Nanobody design against an alphaproteobacterial helix-turn-helix regulator

The target is a helix-turn-helix transcriptional regulator from Alphaproteobacteria, and the sequence used may cover just one domain of it.

Target sequence: MAQAARRKRSTAQDGAIVELEANSRRASALLRAMSNERRLVILCQLAHGGEKSVGALAKAVGLRQSALSQHLARLRQDGLVRTRRSAQTIYYALASGAVAAVIDTLYTLYCNASGATPRRAHGSPHRDSPTRTGSAP

The binder is a 119-residue nanobody (VHH), starting from this sequence: EVQLVESGGGVVQPGGSLRLSCAASGSTSDILKMAWYRQAPGKQRELVALILSSGITMSADSVKGRFTISRVNAKDTVYLQMNSLRPEDTALYYCYMVRFGRGGLLDYWGQGTLVTVSS

Computed backbone of the complex, before any changes:
């Protein structure tokens, strides 16, 4: 009657261990690719501003375009950003939802109460637009 | 385009319970985070609780042990179970969502549902 609570290394558990190891390598590679302060800033700009050209992104992060291009090449090689060409312009964006989820998680943890800024969908119930004319010269 | 619709607000006595729900519709792929915020008259809007796509949750200290956020993975719906309600919990409660889209993060707010706790 008492089924021995045997510690059974079942086939299902073996499969889970293999999946964990494979997922661990993928997660480690992603984290290594993100472990650079300048690349994190670039990723945050893309997360909050969406798709950007190299020129727009360079202005937003305060880098010369040549320096930024080297970082973007590394990010693209590591699979953190993707590109879209339109005419003579190349646009960069976050490569995937997995990258976006990590960025959002970091933002949640370090920015407290989420500094989420409504920039798109307008479910916001009030936009007591800042009519305060703060007239103060 | 996403719409968030809250429901479940109402009038309840101190010590009572309410369950808020928020249904998301529209372009709801790649939801990364859903949350409840509240705003009492004359106060700033504040985070109540959030749930990440991973299932990790966080709550404000003022509601820990009393409020529980949850989400059903097969639905784009988030819930806030509110127990042991107090008069200071009176506020307009807003649903908030972040999803991945257009190469970045997109955030959305609901219209709010009113909770009144009065003796």
């Amino acid at each position: 009657m008492a089924q021995a609570a045997r510690r059974k290394r079942s086939t299902a558990q073996d499969g889970a261990i293999v999946e964990l190891e494979a997922n661990s390598r993928r997660a480690s590679a992603l984290l290594r690719a993100m472990s650079n302060e300048r690349r994190l800033v670039i990723l945050c700009q893309l997360a909050h501003g969406g798709e950007k050209s190299v020129g727009a992104l360079a202005k937003a992060v305060g880098l010369r375009q040549s320096a930024l291009s080297q970082h973007l090449a590394r990010l693209r090689q590591d699979g953190l950003v993707r590109t879209r060409r339109s005419a003579q312009t190349i646009y960069y964006a976050l490569a995937s939802g997995a990258v976006a989820a990590v960025i959002d998680t970091l933002y949640t943890l370090y920015c407290n109460a989420s500094g989420a800024t409504p920039r798109r969908a307008h479910g916001s119930p009030h936009r007591d637009s800042p009519t305060r004319t703060g007239s103060a010269p | 385009e996403v719409q968030l619709v809250e429901s479940g607000g109402g009038v309840v006595q101190p010590g009572g319970s309410l369950r808020l729900s928020c249904a998301a519709s529209g372009s709801t792929s790649d939801i990364l985070k859903m949350a409840w915020y509240r705003q009492a008259p004359g106060k700033q809007r504040e985070l109540v609780a959030l749930i990440l796509s991973s299932g990790i949750t966080m709550s404000a200290d003022s509601v820990k042990g009393r409020f529980t956020i949850s989400r059903v993975n097969a639905k784009d719906t988030v819930y806030l179970q509110m127990n042991s309600l107090r008069p200071e919990d009176t506020a307009l409660y807003y649903c908030y969502m972040v999803r991945f889209g257009r190469g970045g993060l997109l955030d959305y707010w609901g219209q709010g549902t009113l909770v009144t706790v009065s003796s």

The site takes in the target helix running from Gly97 to Leu109, a second helical stretch around Ala47, and a strand ending at Leu94. Both chains are numbered sequentially, with no antibody numbering scheme, and all mutations are in the binder. Every structure and outcome here is a computational prediction, untested by experiment.

1. Leu32Phe/Phe100His/Arg102Lys is predicted to bind far more weakly than the starting design. Originally, binder Leu32 (CDR1) rests on target Ala100 and Ala101, while binder Phe100 (CDR3) covers target Leu94, Ser96, Gly97 and Ala100. Binder Arg102 only grazes the site. The variant has no reliable pose, possibly because a bulkier ring at 32 and a more polar one at 100 fit this largely nonpolar surface poorly.

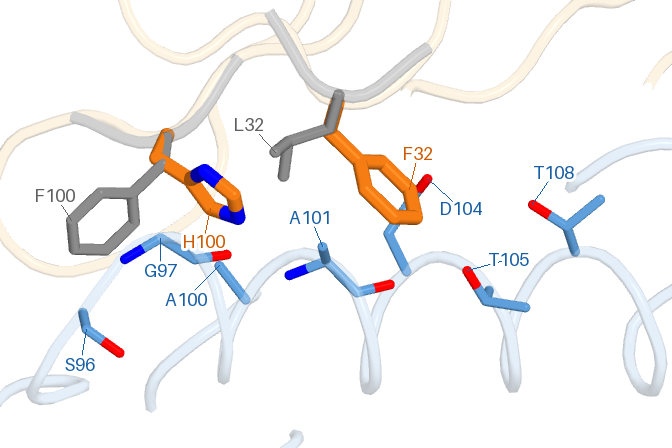
Leu32Phe and Phe100His, overlaid on the earlier pose near target Gly97, Ala100 and Ala101, with old side chains gray, new ones orange and target residues blue. Dashes in these pictures mark polar contacts in a single prediction; the text counts only contacts that most of the models share.

2. With Leu32Tyr/Phe100Leu/Leu105Val, the modelled interface deteriorates sharply. Besides the same two packing positions, this step alters binder Leu105 (CDR3), which lies against target Ala47, Ala100 and Asp104 and forms a backbone hydrogen bond with Ala47. Valine is shorter and may not span those helices. No dependable pose emerges, and the blame cannot be divided.

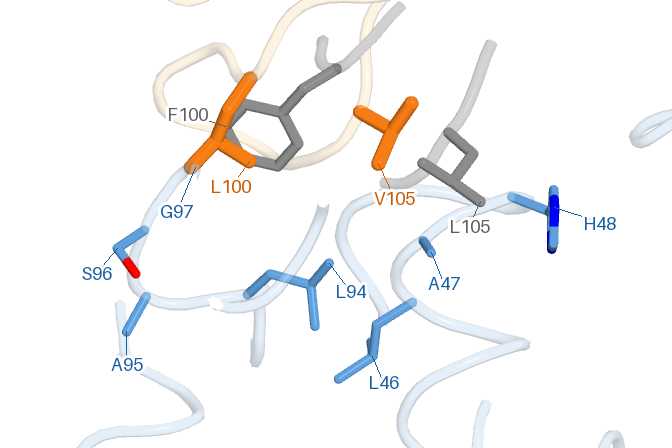
Leu105Val and Phe100Leu near target Ala47, His48, Leu94 and Gly97.

3. Met58Tyr/Asp107His/Tyr108Leu weakens predicted binding. Binder Met58 (CDR2) brushes target Thr108 and Leu109, whereas tyrosine makes no lasting contact. In CDR3, His107 trades the aspartate's faint contacts with target Arg120 and Ala121 for faint ones with His48, Asp104 and His122, and position 108 stays off the target. The pose shifts and binder Leu50 leaves target Thr108, which may explain the decline.

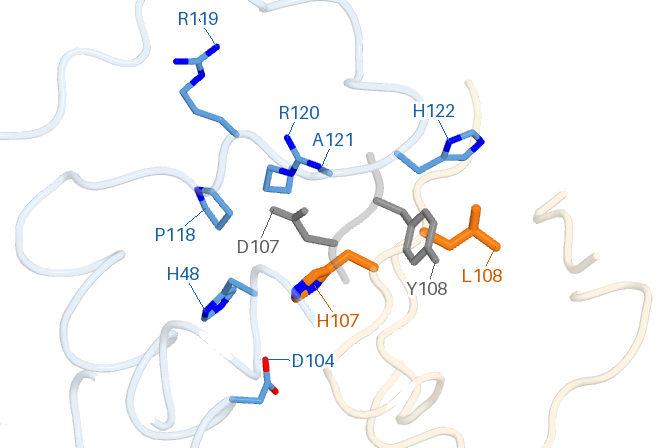
Asp107His and Tyr108Leu near target His48, Asp104, Arg120 and His122.

4. Val98Tyr/Leu106Phe makes the modelled interface much worse. These CDR3 residues start with only glancing contacts, Val98 to target Asp104 and Leu106 to target Arg120, yet the variant cannot be placed with confidence. Such light contacts do not explain the loss, though the larger rings might disturb the loop's shape.

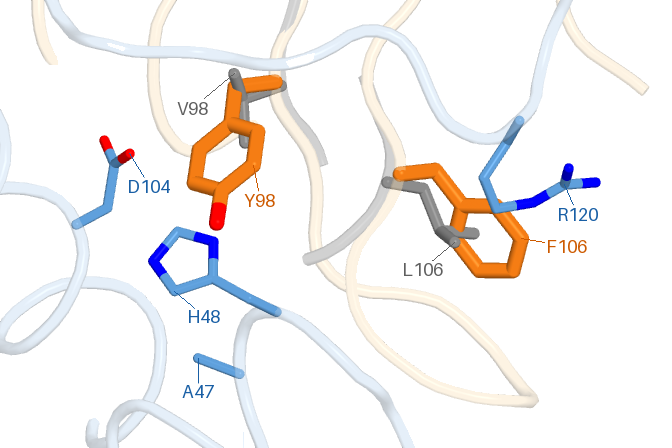
Val98Tyr and Leu106Phe, overlaid on the earlier pose near target Asp104 and Arg120.

5. Predicted binding is weaker for Gly104Pro/Asp107Trp. Binder Gly104 sits lightly against target Leu46, Ala47, Gly50 and Leu94, between two CDR3 residues that hydrogen bond to the target's backbone. Proline could constrain that stretch unfavorably, while tryptophan removes a negative charge near target Arg120. The pose is too uncertain to test either idea.

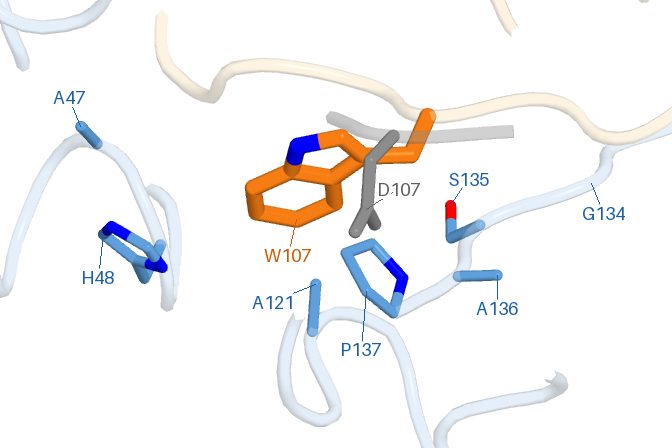
Asp107Trp near target Ala47, His48 and Ala121.

6. The modelled interface deteriorates severely with Phe100Pro/Gly103Asn, and no trustworthy pose remains. Proline removes the ring covering target Leu94 to Ala100. Binder Gly103 makes a backbone hydrogen bond with target Leu94, and asparagine may be less able to take the shape that bond needs.

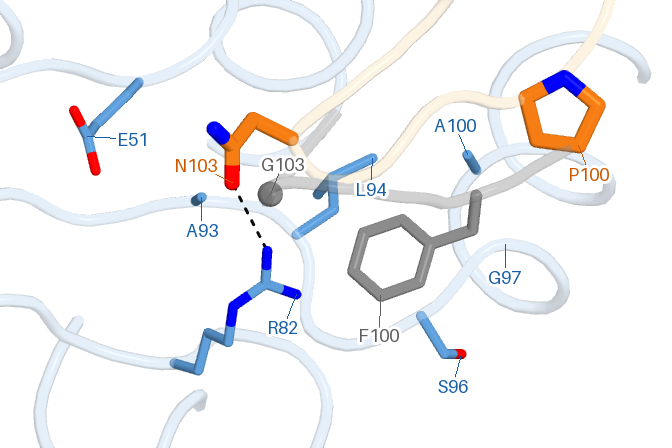
Gly103Asn and Phe100Pro near target Arg82, Leu94 and Gly97.

7. Tyr96Lys/Phe100Ile is predicted to bind much more weakly, with no settled pose. Binder Tyr96, at the base of CDR3, has no consistent target contact, so Phe100 is the more obvious loss. Isoleucine is hydrophobic but lacks a flat face to lay over target Gly97. An indirect effect of the lysine remains possible.

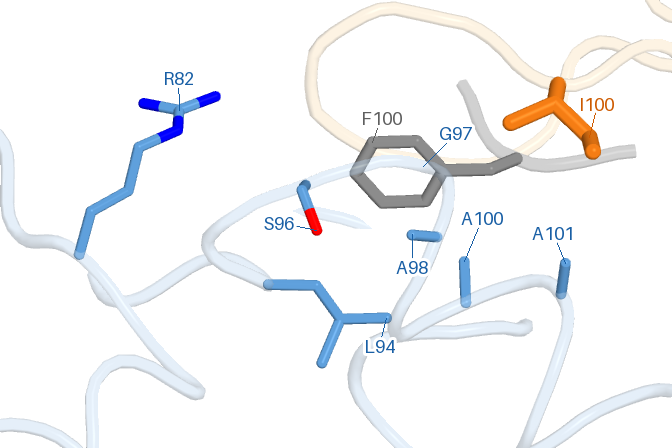
Phe100Ile near target Leu94, Ser96, Gly97 and Ala100.

8. Lys33Val/Tyr96Asp brings a large drop in predicted binding. Binder Lys33 (CDR1) forms a salt bridge with target Asp104 and a hydrogen bond with target Thr108, and valine's side chain can make neither. Aspartate at 96 also adds negative charge to a binder facing that acidic residue. The model finds no convincing placement.

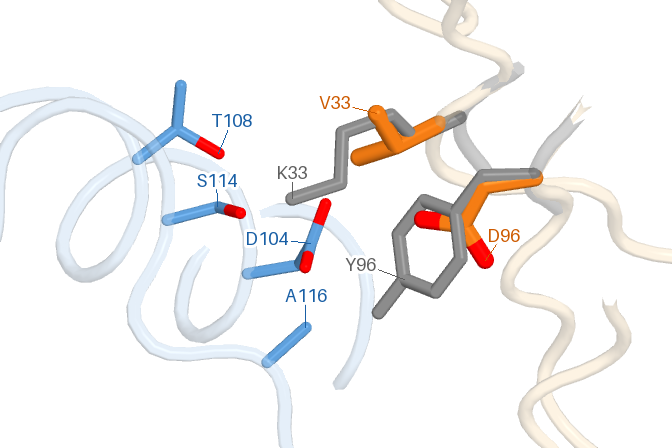
Lys33Val and Tyr96Asp, overlaid on the earlier pose near target Asp104 and Thr108.

9. For Tyr96Ser/Leu105Arg, the modelled interface is far poorer and the pose unreliable. Arginine puts a charge where leucine sits on target Ala47 and Ala100, a cost that nearby target Asp104 may not repay. Binder Tyr96 is replaced too, so the arginine's effect is not isolated. The starting design is still the best design so far.

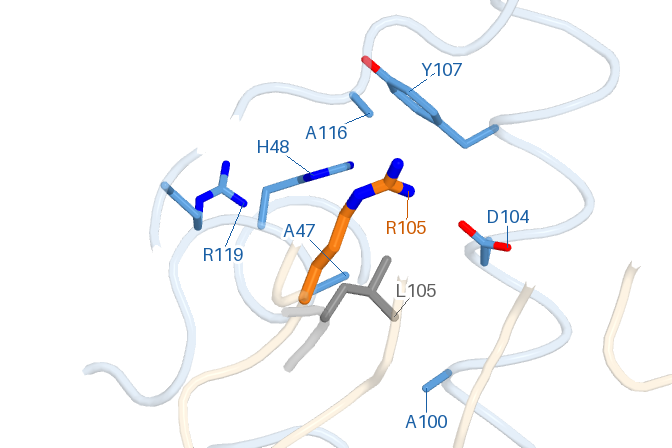
Leu105Arg, overlaid on the earlier pose near target Ala47, Ala100 and Asp104.

10. Leu52Thr/Ile56Leu improves the modelled interface. In CDR2, Leu52 skims target Asp104, Thr105 and Thr108, and the smaller threonine skims only Thr108. Binder Ile56 has no stable contact, but leucine, branching farther from the backbone, settles on target Leu109. This hydrophobic pairing plausibly helps, although the pose also moves and framework Tyr94 loses target Pro125. Both mutations carry forward.

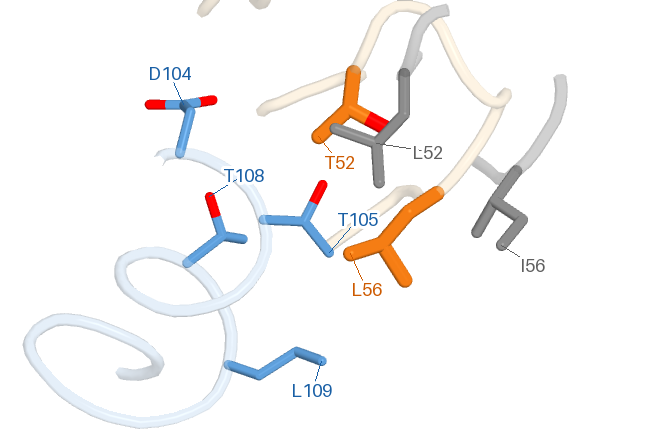
Leu52Thr and Ile56Leu near target Thr105, Thr108 and Leu109.

11. Lys33Asn/Gly104Asp/Asp107Tyr is predicted to bind far more weakly than the step 10 design. Asparagine cannot form the lysine's salt bridge with target Asp104. The new aspartate brings charge beside target Leu46, Ala47 and Leu94, and tyrosine replaces an acid that now lies against target Arg120. Any of these could account for the lack of a credible pose.

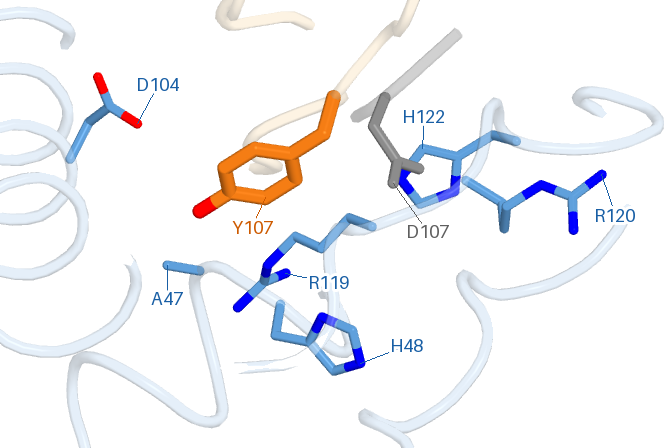
Asp107Tyr near target His48, Arg119 and Arg120.

12. Arg99Lys/Leu105Phe is predicted to bind more tightly. In the best design so far, binder Leu105 contacts target Ala47 and Ala100. Phenylalanine keeps these and the backbone hydrogen bond to Ala47, and in an adjusted pose also reaches target His48, Ile103 and Asp104. Binder position 99 stays clear of the target, so fuller packing between the helices is the likelier cause. Both mutations are kept.

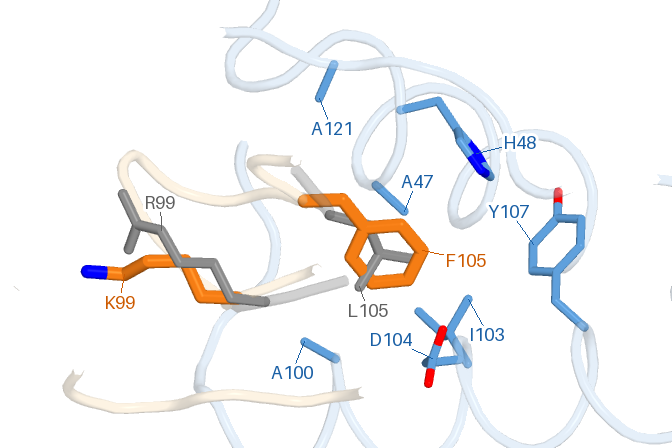
Leu105Phe and Arg99Lys near target Ala47, His48, Ala100 and Ile103.

13. With Phe100Leu/Asp107Val/Tyr108Met, the modelled interface deteriorates greatly. Leucine holds on to target Ala100 but gives up Leu94, Ser96 and Gly97. Binder Val107 grazes target Ala136 instead of Arg119 to Ala121, and position 108 still makes no steady contact. As the pose shifts, binder Gly103 loses its hydrogen bond to target Leu94, and binder Tyr96 comes off target Pro118. The phenylalanine ring may therefore help hold CDR3 against the strand.

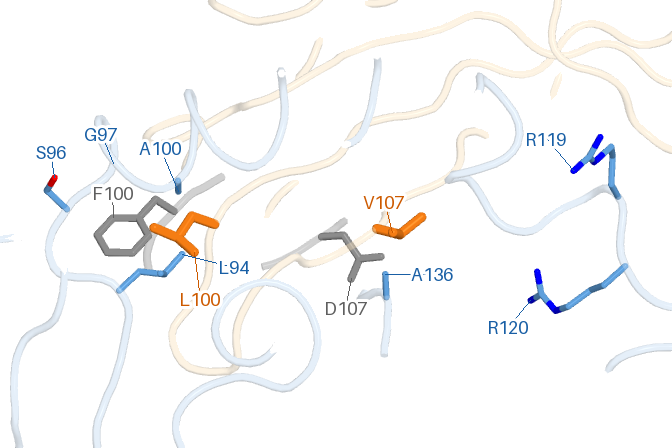
Phe100Leu and Asp107Val near target Leu94, Gly97, Ala100 and Arg120.

14. The modelled interface improves with Asp30Glu/Thr57Ile/Gly104Ala. Binder Asp30 (CDR1) has no regular contact, whereas the longer glutamate hydrogen bonds to the backbone of target Gly97. Binder Ala104 stays lightly against target Leu46 and Ala47, touching Gly50 instead of Leu94 as the pose adjusts, and position 57 remains off the target. The new bond and a less flexible CDR3 could both contribute. All three mutations join the best design so far.

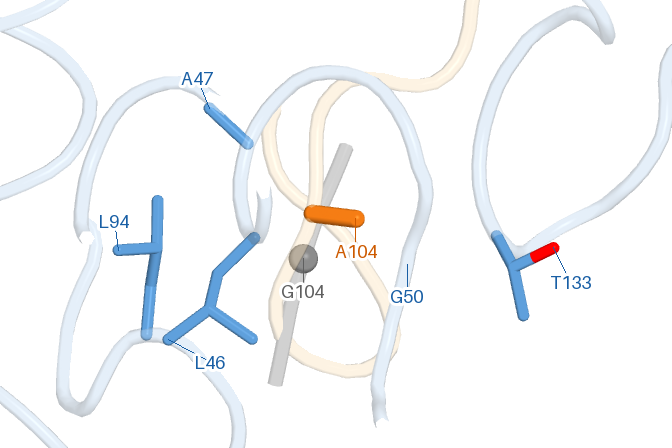
Gly104Ala near target Leu46, Ala47, Gly50 and Leu94.

15. Leu56Phe/Phe100Ile/Ala104Phe greatly weakens predicted binding and leaves the pose undetermined. It replaces the leucine now lying on target Thr108 and Leu109, and again removes the ring over target Gly97. It also puts a large side chain beside target Leu46, Ala47 and Gly50, where there may be room only for a small one.

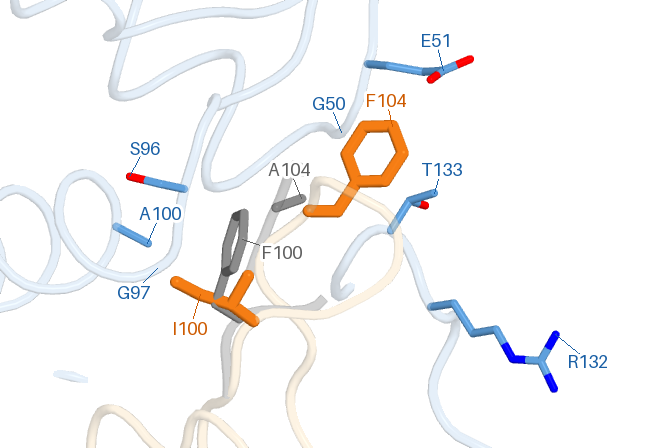
Phe100Ile and Ala104Phe, overlaid on the earlier pose near target Gly50, Gly97 and Ala100.

16. Leu50Met/Ala104Gly/Leu106Val is predicted to bind more weakly. Methionine rests on target Thr108 just as binder Leu50 does, glycine returns to brushing target Leu94 instead of Gly50, and position 106 has no steady contact either way. The pose moves, and framework Trp109 even gains target Pro118. The contacts offer no clear explanation, though the result fits a preference for alanine at binder position 104.

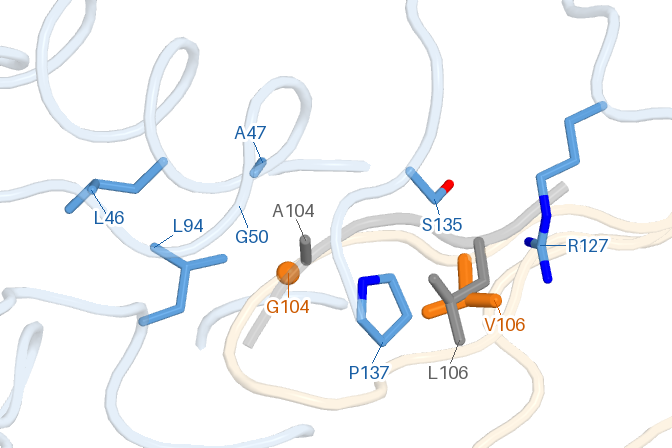
Ala104Gly and Leu106Val near target Leu46, Ala47, Gly50 and Leu94.

17. Under Leu32Met/Leu106Tyr/Tyr108Asp, the modelled interface deteriorates markedly. Methionine keeps the leucine's contacts with target Ala100, Ala101 and Asp104, and the other two positions stay off the target. In the altered pose, binder Ser54 gains a hydrogen bond to target Thr105 while binder Met58 leaves target Ala113. These modest changes do not account for so large a loss.

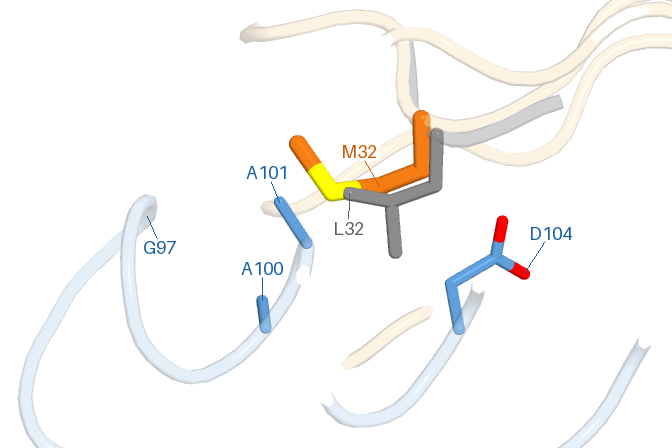
Leu32Met near target Ala100, Ala101 and Asp104.

18. Leu32Val/Leu106Phe is predicted to bind much more weakly. The shorter valine retains target Asp104 but no longer reaches Ala100 or Ala101, a plausible cost. Binder Phe106, like the leucine, makes no consistent contact. The pose shifts, again separating binder Met58 from target Ala113.

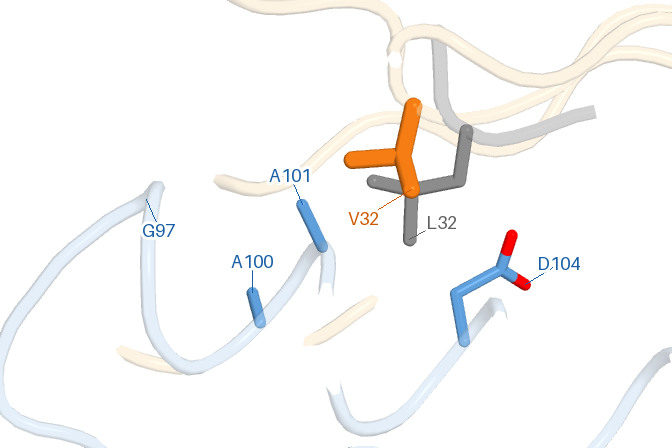
Leu32Val near target Ala100, Ala101 and Asp104.

The best design overall comes from step 14 and carries Asp30Glu/Leu52Thr/Ile56Leu/Thr57Ile/Arg99Lys/Gly104Ala/Leu105Phe. Its interface is modelled with confidence and is far better than the starting one.

Final sequence: EVQLVESGGGVVQPGGSLRLSCAASGSTSEILKMAWYRQAPGKQRELVALITSSGLIMSADSVKGRFTISRVNAKDTVYLQMNSLRPEDTALYYCYMVKFGRGAFLDYWGQGTLVTVSS

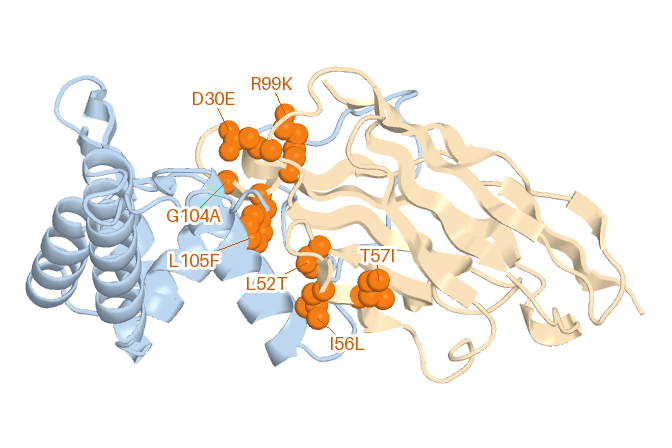
The final complex, with the target pale blue, the binder pale orange and side chains that differ from the start as orange spheres.

The predictions favor a binder that lays hydrophobic side chains along the target's Gly97 to Leu109 helix. Binder Phe100 covers the surface from target Leu94 to Ala100, Phe105 fits between target Ala47 and Ile103, and Leu32 sits on target Ala100 and Ala101. In CDR2, Leu50, Leu56 and Met58 gather around target Thr108, with Leu56 reaching Leu109.

The favored polar contacts are binder Lys33 with target Asp104 and Thr108, binder Glu30 with the backbone of target Gly97, and backbone hydrogen bonds from binder Gly103 and Phe105 to target Leu94 and Ala47. Between those two CDR3 residues, the predictions favor a small alanine at 104.

They disfavor replacing binder Leu32, Lys33 or Phe100, putting valine or arginine at 105, and putting proline, aspartate or phenylalanine at 104. Every variant altering binder Tyr96, Leu106, Asp107 or Tyr108 also fares worse, despite their sparse contacts. Since no mutation is tested alone, these preferences are inferred from combinations.